# Tuning a nanobody against a UspA family protein

The starting design is a nanobody that sits against a helix and the C-terminal stretch of its target, a nucleotide-binding universal stress UspA family protein from Actinomycetes. All structures and binding outcomes here are computational estimates, and none has been measured.

Target: MATRVVVATDGSLESLEAARALPGLLDAAHVEEVLVVAVLSPTAAVPFRDEIGSAGRPSPGPDPTSPSYRQEAESAVAVVAAALEGWAARVRTQVRSGSAAAEIVEAAEEFRGDLIVLASGSKGLTKTVLLGSTALRVQHSAPCSVLVWRPTRT

Starting nanobody: QVQLAETGGGLVQPGGARTLSCAASESSVRDLLMGWYRQAPGKPRELVAEIFTNGVINYGDSLKGRFTISRDNAANTVNLQMNNLAPEDTALYYCNAYEAGSGGVKQYWGQGTQVTVSS

Structure prediction before any mutation:
């Protein structure tokens, strides 16, 4: 059924678990290739690090497009790709930049994906009835089926 | 940083049982993807069992239901119950955890605990 699979990761544990769950959900013989995608968002909120009081040198928040963030995104896709090693015959990784949902959809279009796999938002979704905003936007615009991995409560 | 401490290893007679325990520090086991791996001499490290944050359990291919993984939130441990042990189960057993962090998922290993099955 699904032959080309896009696995989106935001570096979260939930996205890694989504990938590690795939062998129990899909038959490897029906999977042609997996593309693991991470998206660097230039508008992502930058965690405030209070270095003013401790080091006397103010530190700007992380630049989403900086080499350090790209290295982290490369590591994230590598961790997920490693989880699929030995199960899927072909696994590729890709780091994109832009709006998360838009870039995931575009990656799926370019890859000719049959299925997009992503995790729902972590604790926010378990406290509300809403899916994570990226998952909702991907479902709205996706060119193919979407599997949303959901954490169970408690 | 998460630290993992394995206990419960040792010498076991064939057919015996043993429970390994992995205590986590600096993080709750409820928030970790945790598992047990083993490495026999001359063989690659292999998955024995893992338990996802949502409670889904994944067992390694060769265990055939003799091993059971569980999470004990009160003790902050992940435990591996091993039954009907055979000499083939002799290995160094490692606890593993994945934790979400600011730079992505980080992986941690314990130092390992030896299980030796012999008469």
């Amino acid at each position: 059924m699904a032959t080309r699979v896009v696995v989106a990761t935001d570096g979260s544990l939930e996205s890694l678990e989504a990938a590690r769950a795939l062998p129990g959900l899909l038959d490897a013989a029906h999977v042609e290739e997996v593309l693991v995608v991470a998206v660097l968002s230039p508008t992502a909120a930058v965690p405030f690090r209070d270095e003013i009081g401790s080091a006397g040198r103010p530190s700007p928040g992380p630049d989403p497009t900086s080499p350090s963030y790209r290295q982290e995104a490369e590591s994230a896709v590598a961790v997920v790709a490693a989880a699929l090693e030995g199960w899927a015959a072909r696994v590729r990784t890709q780091v994109r930049s832009g709006s998360a949902a838009a870039e995931i959809v575009e990656a799926a279009e370019e890859f000719r994906g049959d299925l997009i796999v992503l995790a729902s938002g972590s604790k926010g979704l378990t406290k509300t009835v809403l899916l994570g905003s990226t998952a909702l936007r991907v479902q709205h615009s996706a060119p193919c089926s979407v599997l949303v991995w959901r954490p169970t409560r408690t | 940083q998460v630290q993992l401490a394995e206990t419960g290893g040792g010498l076991v007679q064939p057919g015996g049982a043993r429970t390994l325990s992995c205590a986590a520090s600096e993080s709750s086991v409820r928030d970790l993807l945790m598992g047990w791996y083993r490495q026999a001499p001359g063989k690659p490290r292999e998955l024995v069992a893992e338990i996802f944050t949502n409670g889904v359990i994944n067992y390694g291919d060769s265990l055939k239901g003799r091993f059971t993984i569980s999470r004990d939130n009160a003790a902050n441990t992940v435990n591996l119950q091993m039954n009907n042990l055979a000499p083939e189960d002799t290995a160094l057993y490692y606890c593993n955890a994945y934790e979400a962090g600011s730079g992505g998922v980080k992986q941690y290993w314990g130092q390992g605990t030896q299980v030796t099955v012999s008469s």

Numbering is sequential along each chain, with no antibody scheme. In the binder's CDR2, Glu50 forms a salt bridge with target Arg20, Phe52 lies between the helix and target Trp149, Thr53 hydrogen-bonds to target Glu17, and Asn54 rests on the tail. Binder Leu33, Tyr98 and Val105 cover target Leu13 and Leu16.

Each step mutates the current lead, meaning the best nanobody so far.

## Step 1: Positions 53, 54 and 103

The mutations are threonine 53 to isoleucine, asparagine 54 to aspartate and glycine 103 to lysine. Thr53 contacts target Leu13 and Glu17, Asn54 meets target Pro151 and Thr152, and Gly103 grazes target Glu72. Due to these changes, the predicted interaction is badly undermined. No reliable pose emerges, but isoleucine lacks a hydroxyl to offer target Glu17, which may contribute.

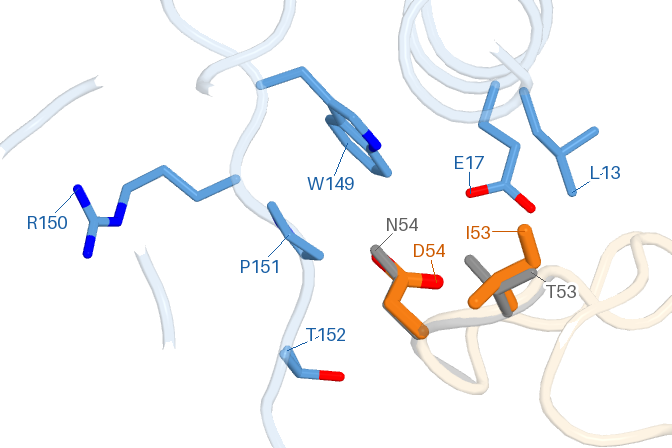
Asparagine 54 to aspartate and threonine 53 to isoleucine, overlaid on the earlier pose near target Glu17 and Pro151, with old side chains gray, new ones orange and target residues blue. In every panel, a dashed line is a polar contact in that particular model; a bond that most other predictions lack is treated as absent in the text.

## Step 2: Positions 100 and 105

Alanine 100 goes to isoleucine and valine 105 to serine. Ala100 brushes target Leu13, while Val105 sits against it. This variant is predicted to bind far less tightly than the current lead. Its placement is uncertain, though serine is plausibly a poor partner for leucine.

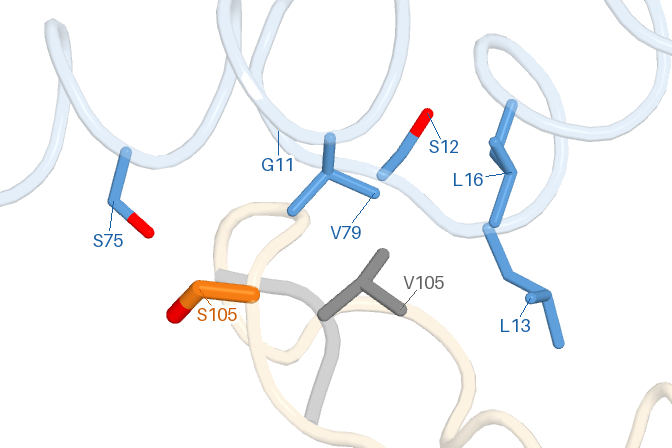
Valine 105 to serine, overlaid on the earlier pose near target Leu13 and Leu16.

## Step 3: Positions 30 and 105

Arginine 30, which skims target Thr154, goes to histidine, and valine 105, on target Leu13, to methionine. The model estimates that the pair diminishes binding. Methionine keeps the position hydrophobic, and without a dependable pose the loss is unexplained.

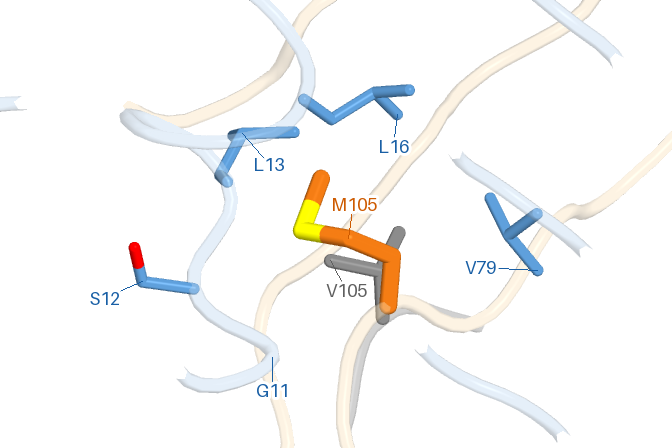
Valine 105 to methionine, overlaid on the earlier pose near target Leu13 and Leu16.

## Step 4: Positions 30 and 32

Next come arginine 30 to leucine and leucine 32 to phenylalanine. Arg30 just reaches target Thr154, and Leu32 has no consistent partner. Here the mutations sharply lower predicted binding. The original contacts don't explain this, and the new ones are unresolved.

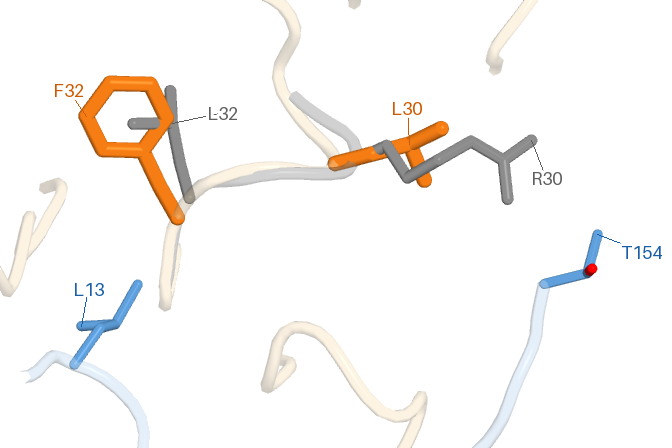
Arginine 30 to leucine and leucine 32 to phenylalanine, overlaid on the earlier pose near target Leu13 and Thr154.

## Step 5: Positions 50, 53 and 105

Glutamate 50 goes to tryptophan, threonine 53 to arginine and valine 105 to methionine. Their main target partners are Arg20, Glu17 and Leu13, respectively. The computed binding call is a large loss. The pose is unreliable, but removing both a salt bridge and a hydrogen-bonding hydroxyl is a likely cost.

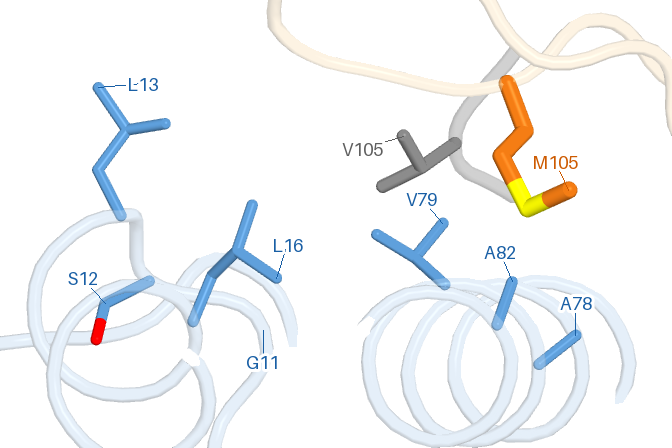
Valine 105 to methionine near target Leu13, Leu16 and Val79.

## Step 6: Positions 98 and 100

Tyrosine 98, resting on target Leu16, goes to proline, and alanine 100, beside target Leu13, to glutamate. Swapped into the current lead, these changes severely impair modelled binding. No clear pose results. Proline may distort the base of CDR3, and glutamate would put charge near a hydrophobic patch.

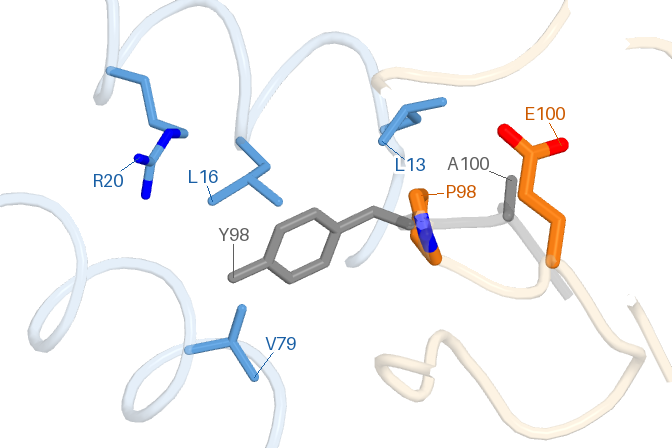
Tyrosine 98 to proline and alanine 100 to glutamate, overlaid on the earlier pose near target Leu13 and Leu16.

## Step 7: Positions 52 and 53

The mutations are phenylalanine 52 to isoleucine and threonine 53 to tyrosine. Phe52 touches target Glu17, Arg20, Ala21 and Trp149, and Thr53 bonds to that glutamate. Due to this pair, the predicted interaction is greatly weakened. The geometry is unresolved, though tyrosine may be too bulky to replace threonine.

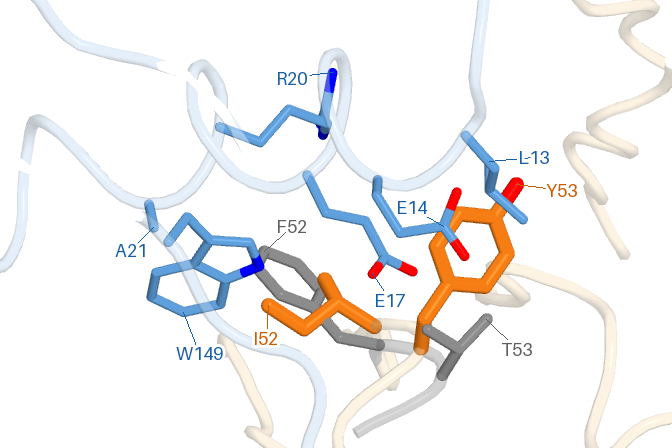
Threonine 53 to tyrosine and phenylalanine 52 to isoleucine, overlaid on the earlier pose near target Glu17 and Trp149.

## Step 8: Positions 30 and 33

Arginine 30, grazing target Thr154, goes to glutamate, and leucine 33, against target Leu13 and Leu16, to tyrosine. This variant is expected to bind much less tightly than the current lead. With no trustworthy pose, crowding of the leucine patch is only a guess.

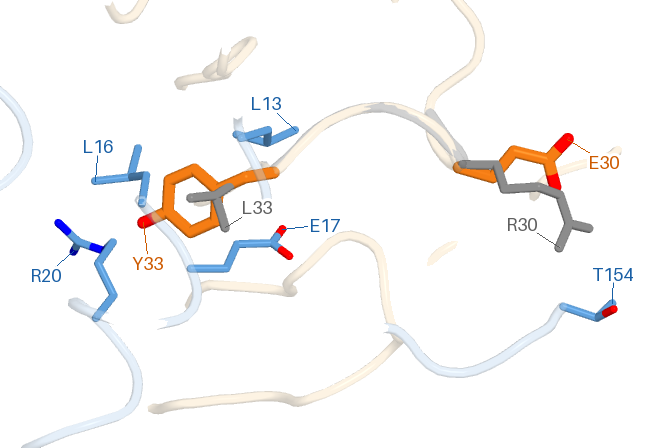
Leucine 33 to tyrosine and arginine 30 to glutamate, overlaid on the earlier pose near target Leu13, Leu16 and Thr154.

## Step 9: Positions 32, 33 and 103

Leucine 32 goes to glutamate, leucine 33 to valine and glycine 103 to tyrosine. Only Leu33 makes substantial contact, with target Leu13 and Leu16. The model estimates that the trio greatly diminishes binding. It settles on no pose, although valine might be too short for those leucines.

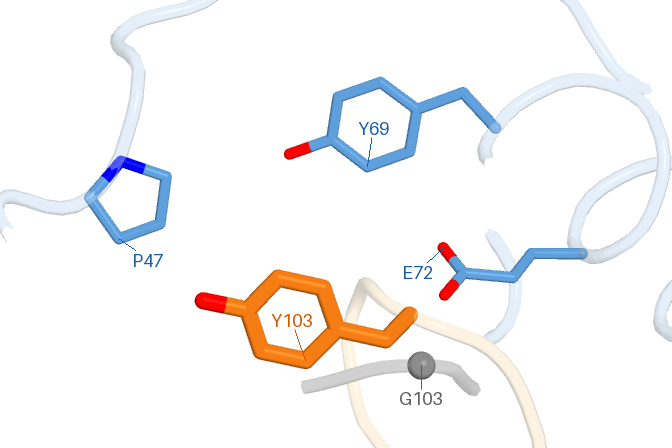
Glycine 103 to tyrosine, overlaid on the earlier pose near target Pro47, Tyr69 and Glu72.

## Step 10: Positions 52 and 54

Phenylalanine 52, between the helix and target Trp149, goes to leucine, and asparagine 54, on target Pro151 and Thr152, to serine. Here the pair steeply lowers predicted binding. The contacts are uncertain, but leucine may fail to span the space the ring occupies.

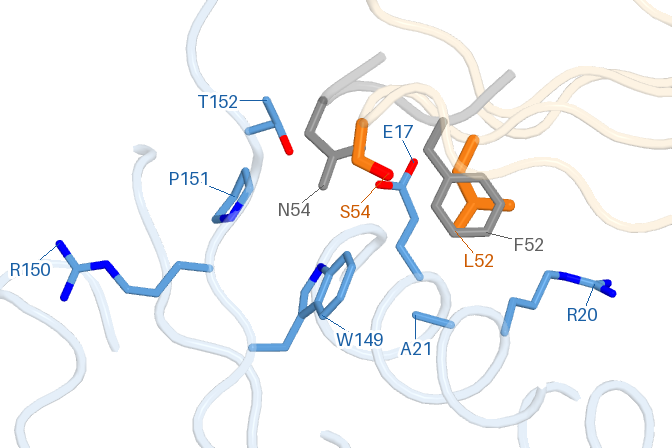
Phenylalanine 52 to leucine and asparagine 54 to serine near target Glu17, Trp149 and Pro151.

## Step 11: Positions 58 and 103

Still on the starting design, asparagine 58 goes to arginine and glycine 103 to serine. Asn58 has no stable target contact, and Gly103 skims target Glu72. The computed binding call is a large gain, and this becomes the current lead.

Arg58 hydrogen-bonds to the backbone of target Arg20, despite their like charges, and lies against target Pro23. Ser103 only brushes target Asp50. Binder Tyr98 picks up target Arg20 and binder Val105 gains target Leu16, while binder Leu33 leaves both target leucines and binder Asn54 leaves target Pro151. Arginine's long reach is the likelier explanation, though neither mutation is tested alone.

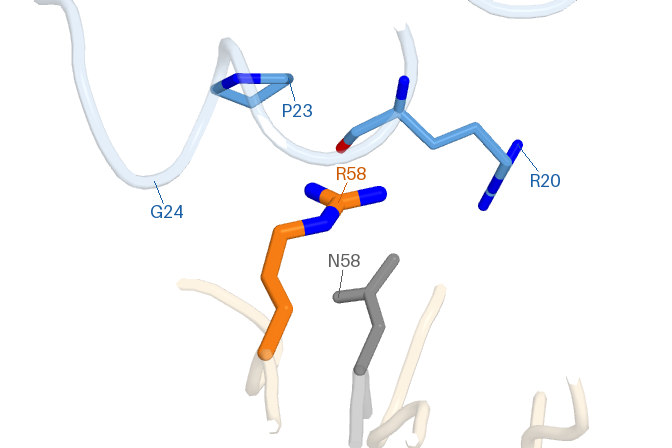
Asparagine 58 to arginine near target Arg20, Pro23 and Gly24.

## Step 12: Positions 52 and 101

Phenylalanine 52, on the helix and target Trp149, goes to serine, and glycine 101, grazing target Asp50 and Glu51, to asparagine. Swapped into the current lead, these changes strongly impair predicted binding. There is no reliable pose, but serine is probably too small to bridge helix and tryptophan.

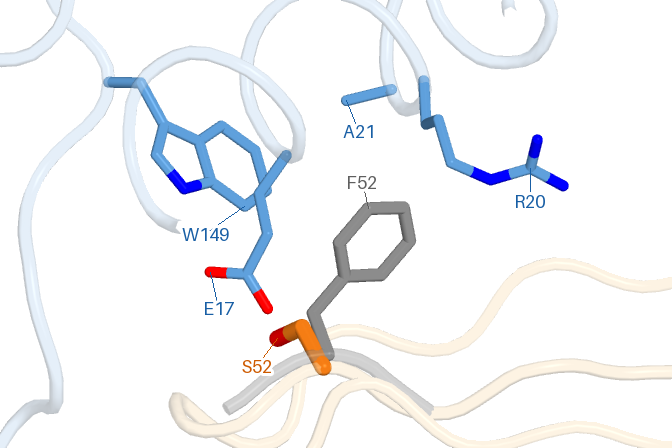
Phenylalanine 52 to serine, overlaid on the earlier pose near target Glu17, Ala21 and Trp149.

## Step 13: Positions 52, 54 and 102

Phenylalanine 52 goes to glutamine, asparagine 54 to serine and serine 102 to proline. Phe52 and Asn54 both touch target Trp149, Asn54 also bonds to the backbone of target Arg150, and Ser102 brushes target Desp50's loop. Due to these mutations, the modelled interaction is heavily undermined.

Gln52 bonds to the backbone of target Glu17, Ser54 meets target Pro151, and Pro102 stays peripheral. Binder Tyr98 and Val105 lose their recent gains. Neither 52 nor 54 now engages target Trp149, which may explain the drop.

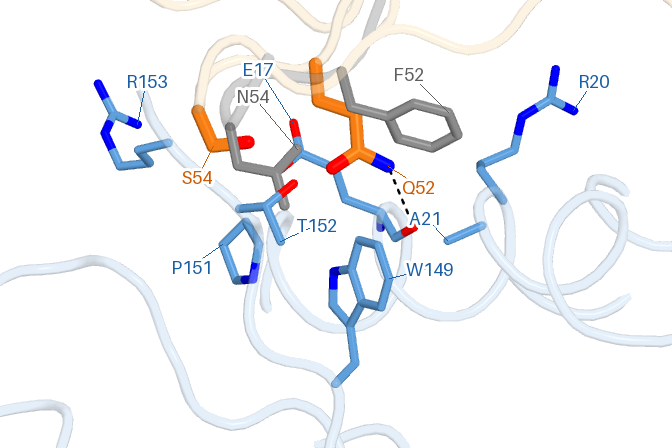
Phenylalanine 52 to glutamine and asparagine 54 to serine near target Glu17, Trp149 and Pro151.

## Step 14: Positions 98, 103 and 104

Tyrosine 98 goes to leucine, serine 103 to methionine and glycine 104 to leucine. Tyr98 lies on target Leu16 and Arg20, while the others make only glancing contact. This variant is predicted to bind far less tightly than the current lead. Its pose is unclear, and losing either the ring or glycine's flexibility could be responsible.

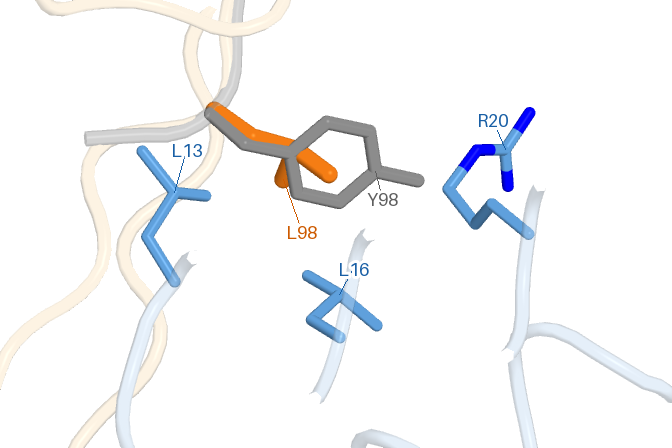
Tyrosine 98 to leucine, overlaid on the earlier pose near target Leu16 and Arg20.

## Step 15: Positions 52, 56 and 106

Phenylalanine 52 goes to glutamine, valine 56 to tyrosine and lysine 106 to valine. Phe52 and Val56 both touch target Trp149, and Lys106 has no regular partner. The model estimates that this set boosts binding, so all three carry forward.

Gln52 now hydrogen-bonds to target Trp149 as well as the backbone of target Glu17. Tyr56 covers target Ala21 and Trp149, and Val106 stays out of steady contact. Binder Leu33 regains both target leucines and binder Glu50 settles against target Arg20, though binder Asn54 leaves the tryptophan. Given step 13, Tyr56 may supply the aromatic packing that lets glutamine work at 52.

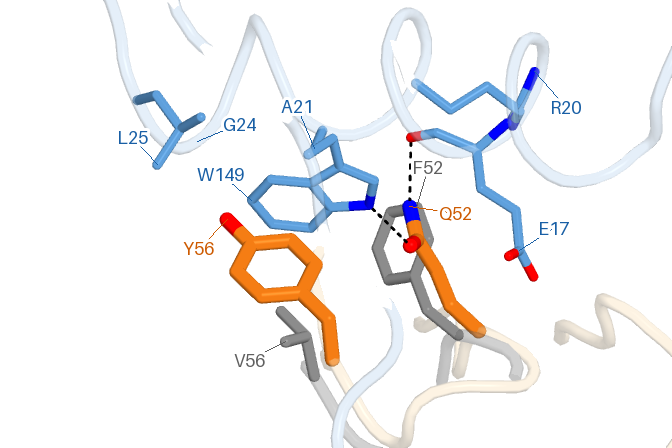
Phenylalanine 52 to glutamine and valine 56 to tyrosine near target Glu17, Ala21 and Trp149.

## Step 16: Positions 33, 53 and 56

Leucine 33 goes to isoleucine, threonine 53 to alanine and tyrosine 56 to phenylalanine. Leu33 touches target Leu13, Leu16 and Glu17, Thr53 bonds to target Glu17, and Tyr56 covers target Ala21 and Trp149. Here the mutations sharply lower predicted binding, leaving no dependable pose. The missing Thr53 hydroxyl is one suspect, but the effects can't be separated.

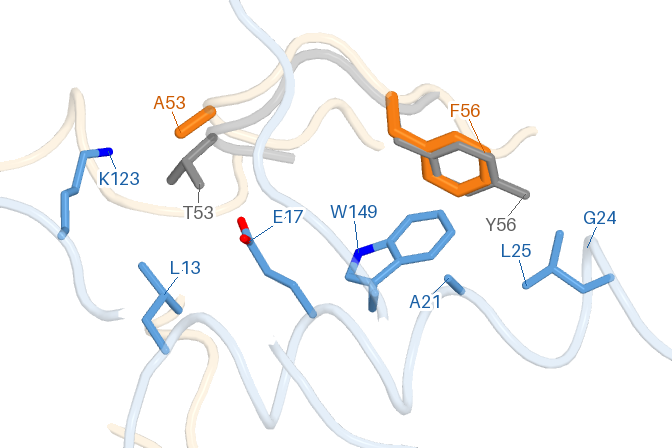
Tyrosine 56 to phenylalanine and threonine 53 to alanine, overlaid on the earlier pose near target Glu17, Ala21 and Trp149.

## Step 17: Positions 54 and 102

Asparagine 54 goes to serine and serine 102 to proline. Asn54 hydrogen-bonds with target Arg150 and Thr152 and touches target Pro151, while Ser102 has no steady partner. The computed binding call is a gain, and both mutations stay.

Ser54 keeps target Pro151 and makes backbone-mediated hydrogen bonds with target Thr154. Pro102 has no lasting contact but might stiffen CDR3. Both mutations also appear with Gln52 in step 13, whose variant lacks only Tyr56 and Val106, so context evidently matters.

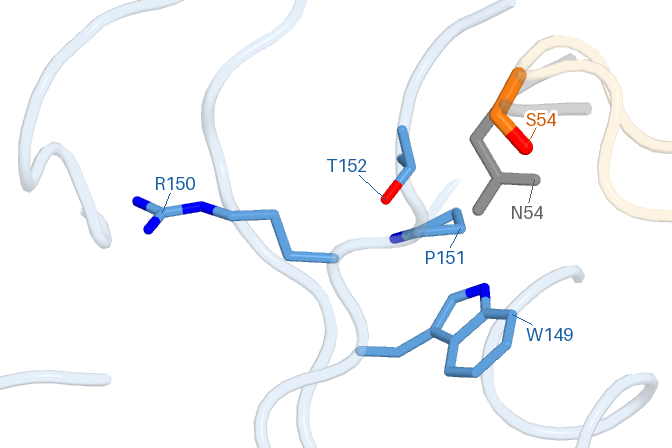
Asparagine 54 to serine near target Arg150, Pro151 and Thr152.

## What the target wants

The step 17 design is the best overall, with a confidently modelled interface and far better predicted binding than the start.

Final nanobody: QVQLAETGGGLVQPGGARTLSCAASESSVRDLLMGWYRQAPGKPRELVAEIQTSGYIRYGDSLKGRFTISRDNAANTVNLQMNNLAPEDTALYYCNAYEAGPSGVVQYWGQGTQVTVSS

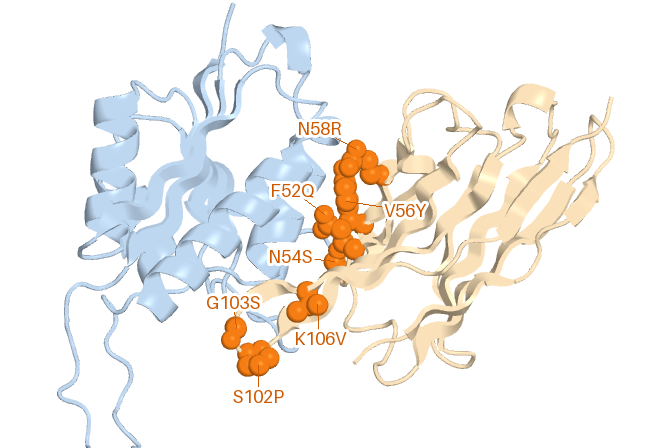
The final complex, with the target pale blue, the binder pale orange and side chains that differ from the start as orange spheres.

The predictions favor an interface carried by CDR2. Binder Thr53 hydrogen-bonds to target Glu17, while binder Glu50, Tyr37 and Arg58 engage target Arg20 through a salt bridge and hydrogen bonds. Every lead keeps an aromatic ring against target Ala21 and Trp149, and the preferred arrangement is binder Tyr56 beside a hydrogen-bonding Gln52. In that setting, a small polar Ser54 suits the target's tail. Binder Leu33, Tyr98 and Val105 provide hydrophobic cover for target Leu13 and Leu16.

The predictions disfavor variants that replace binder Glu50 or Thr53, disturb that hydrophobic trio, or remove the ring at 52 without supplying one at 56. Because every step combines mutations, these preferences are best read as applying to groups of neighboring side chains.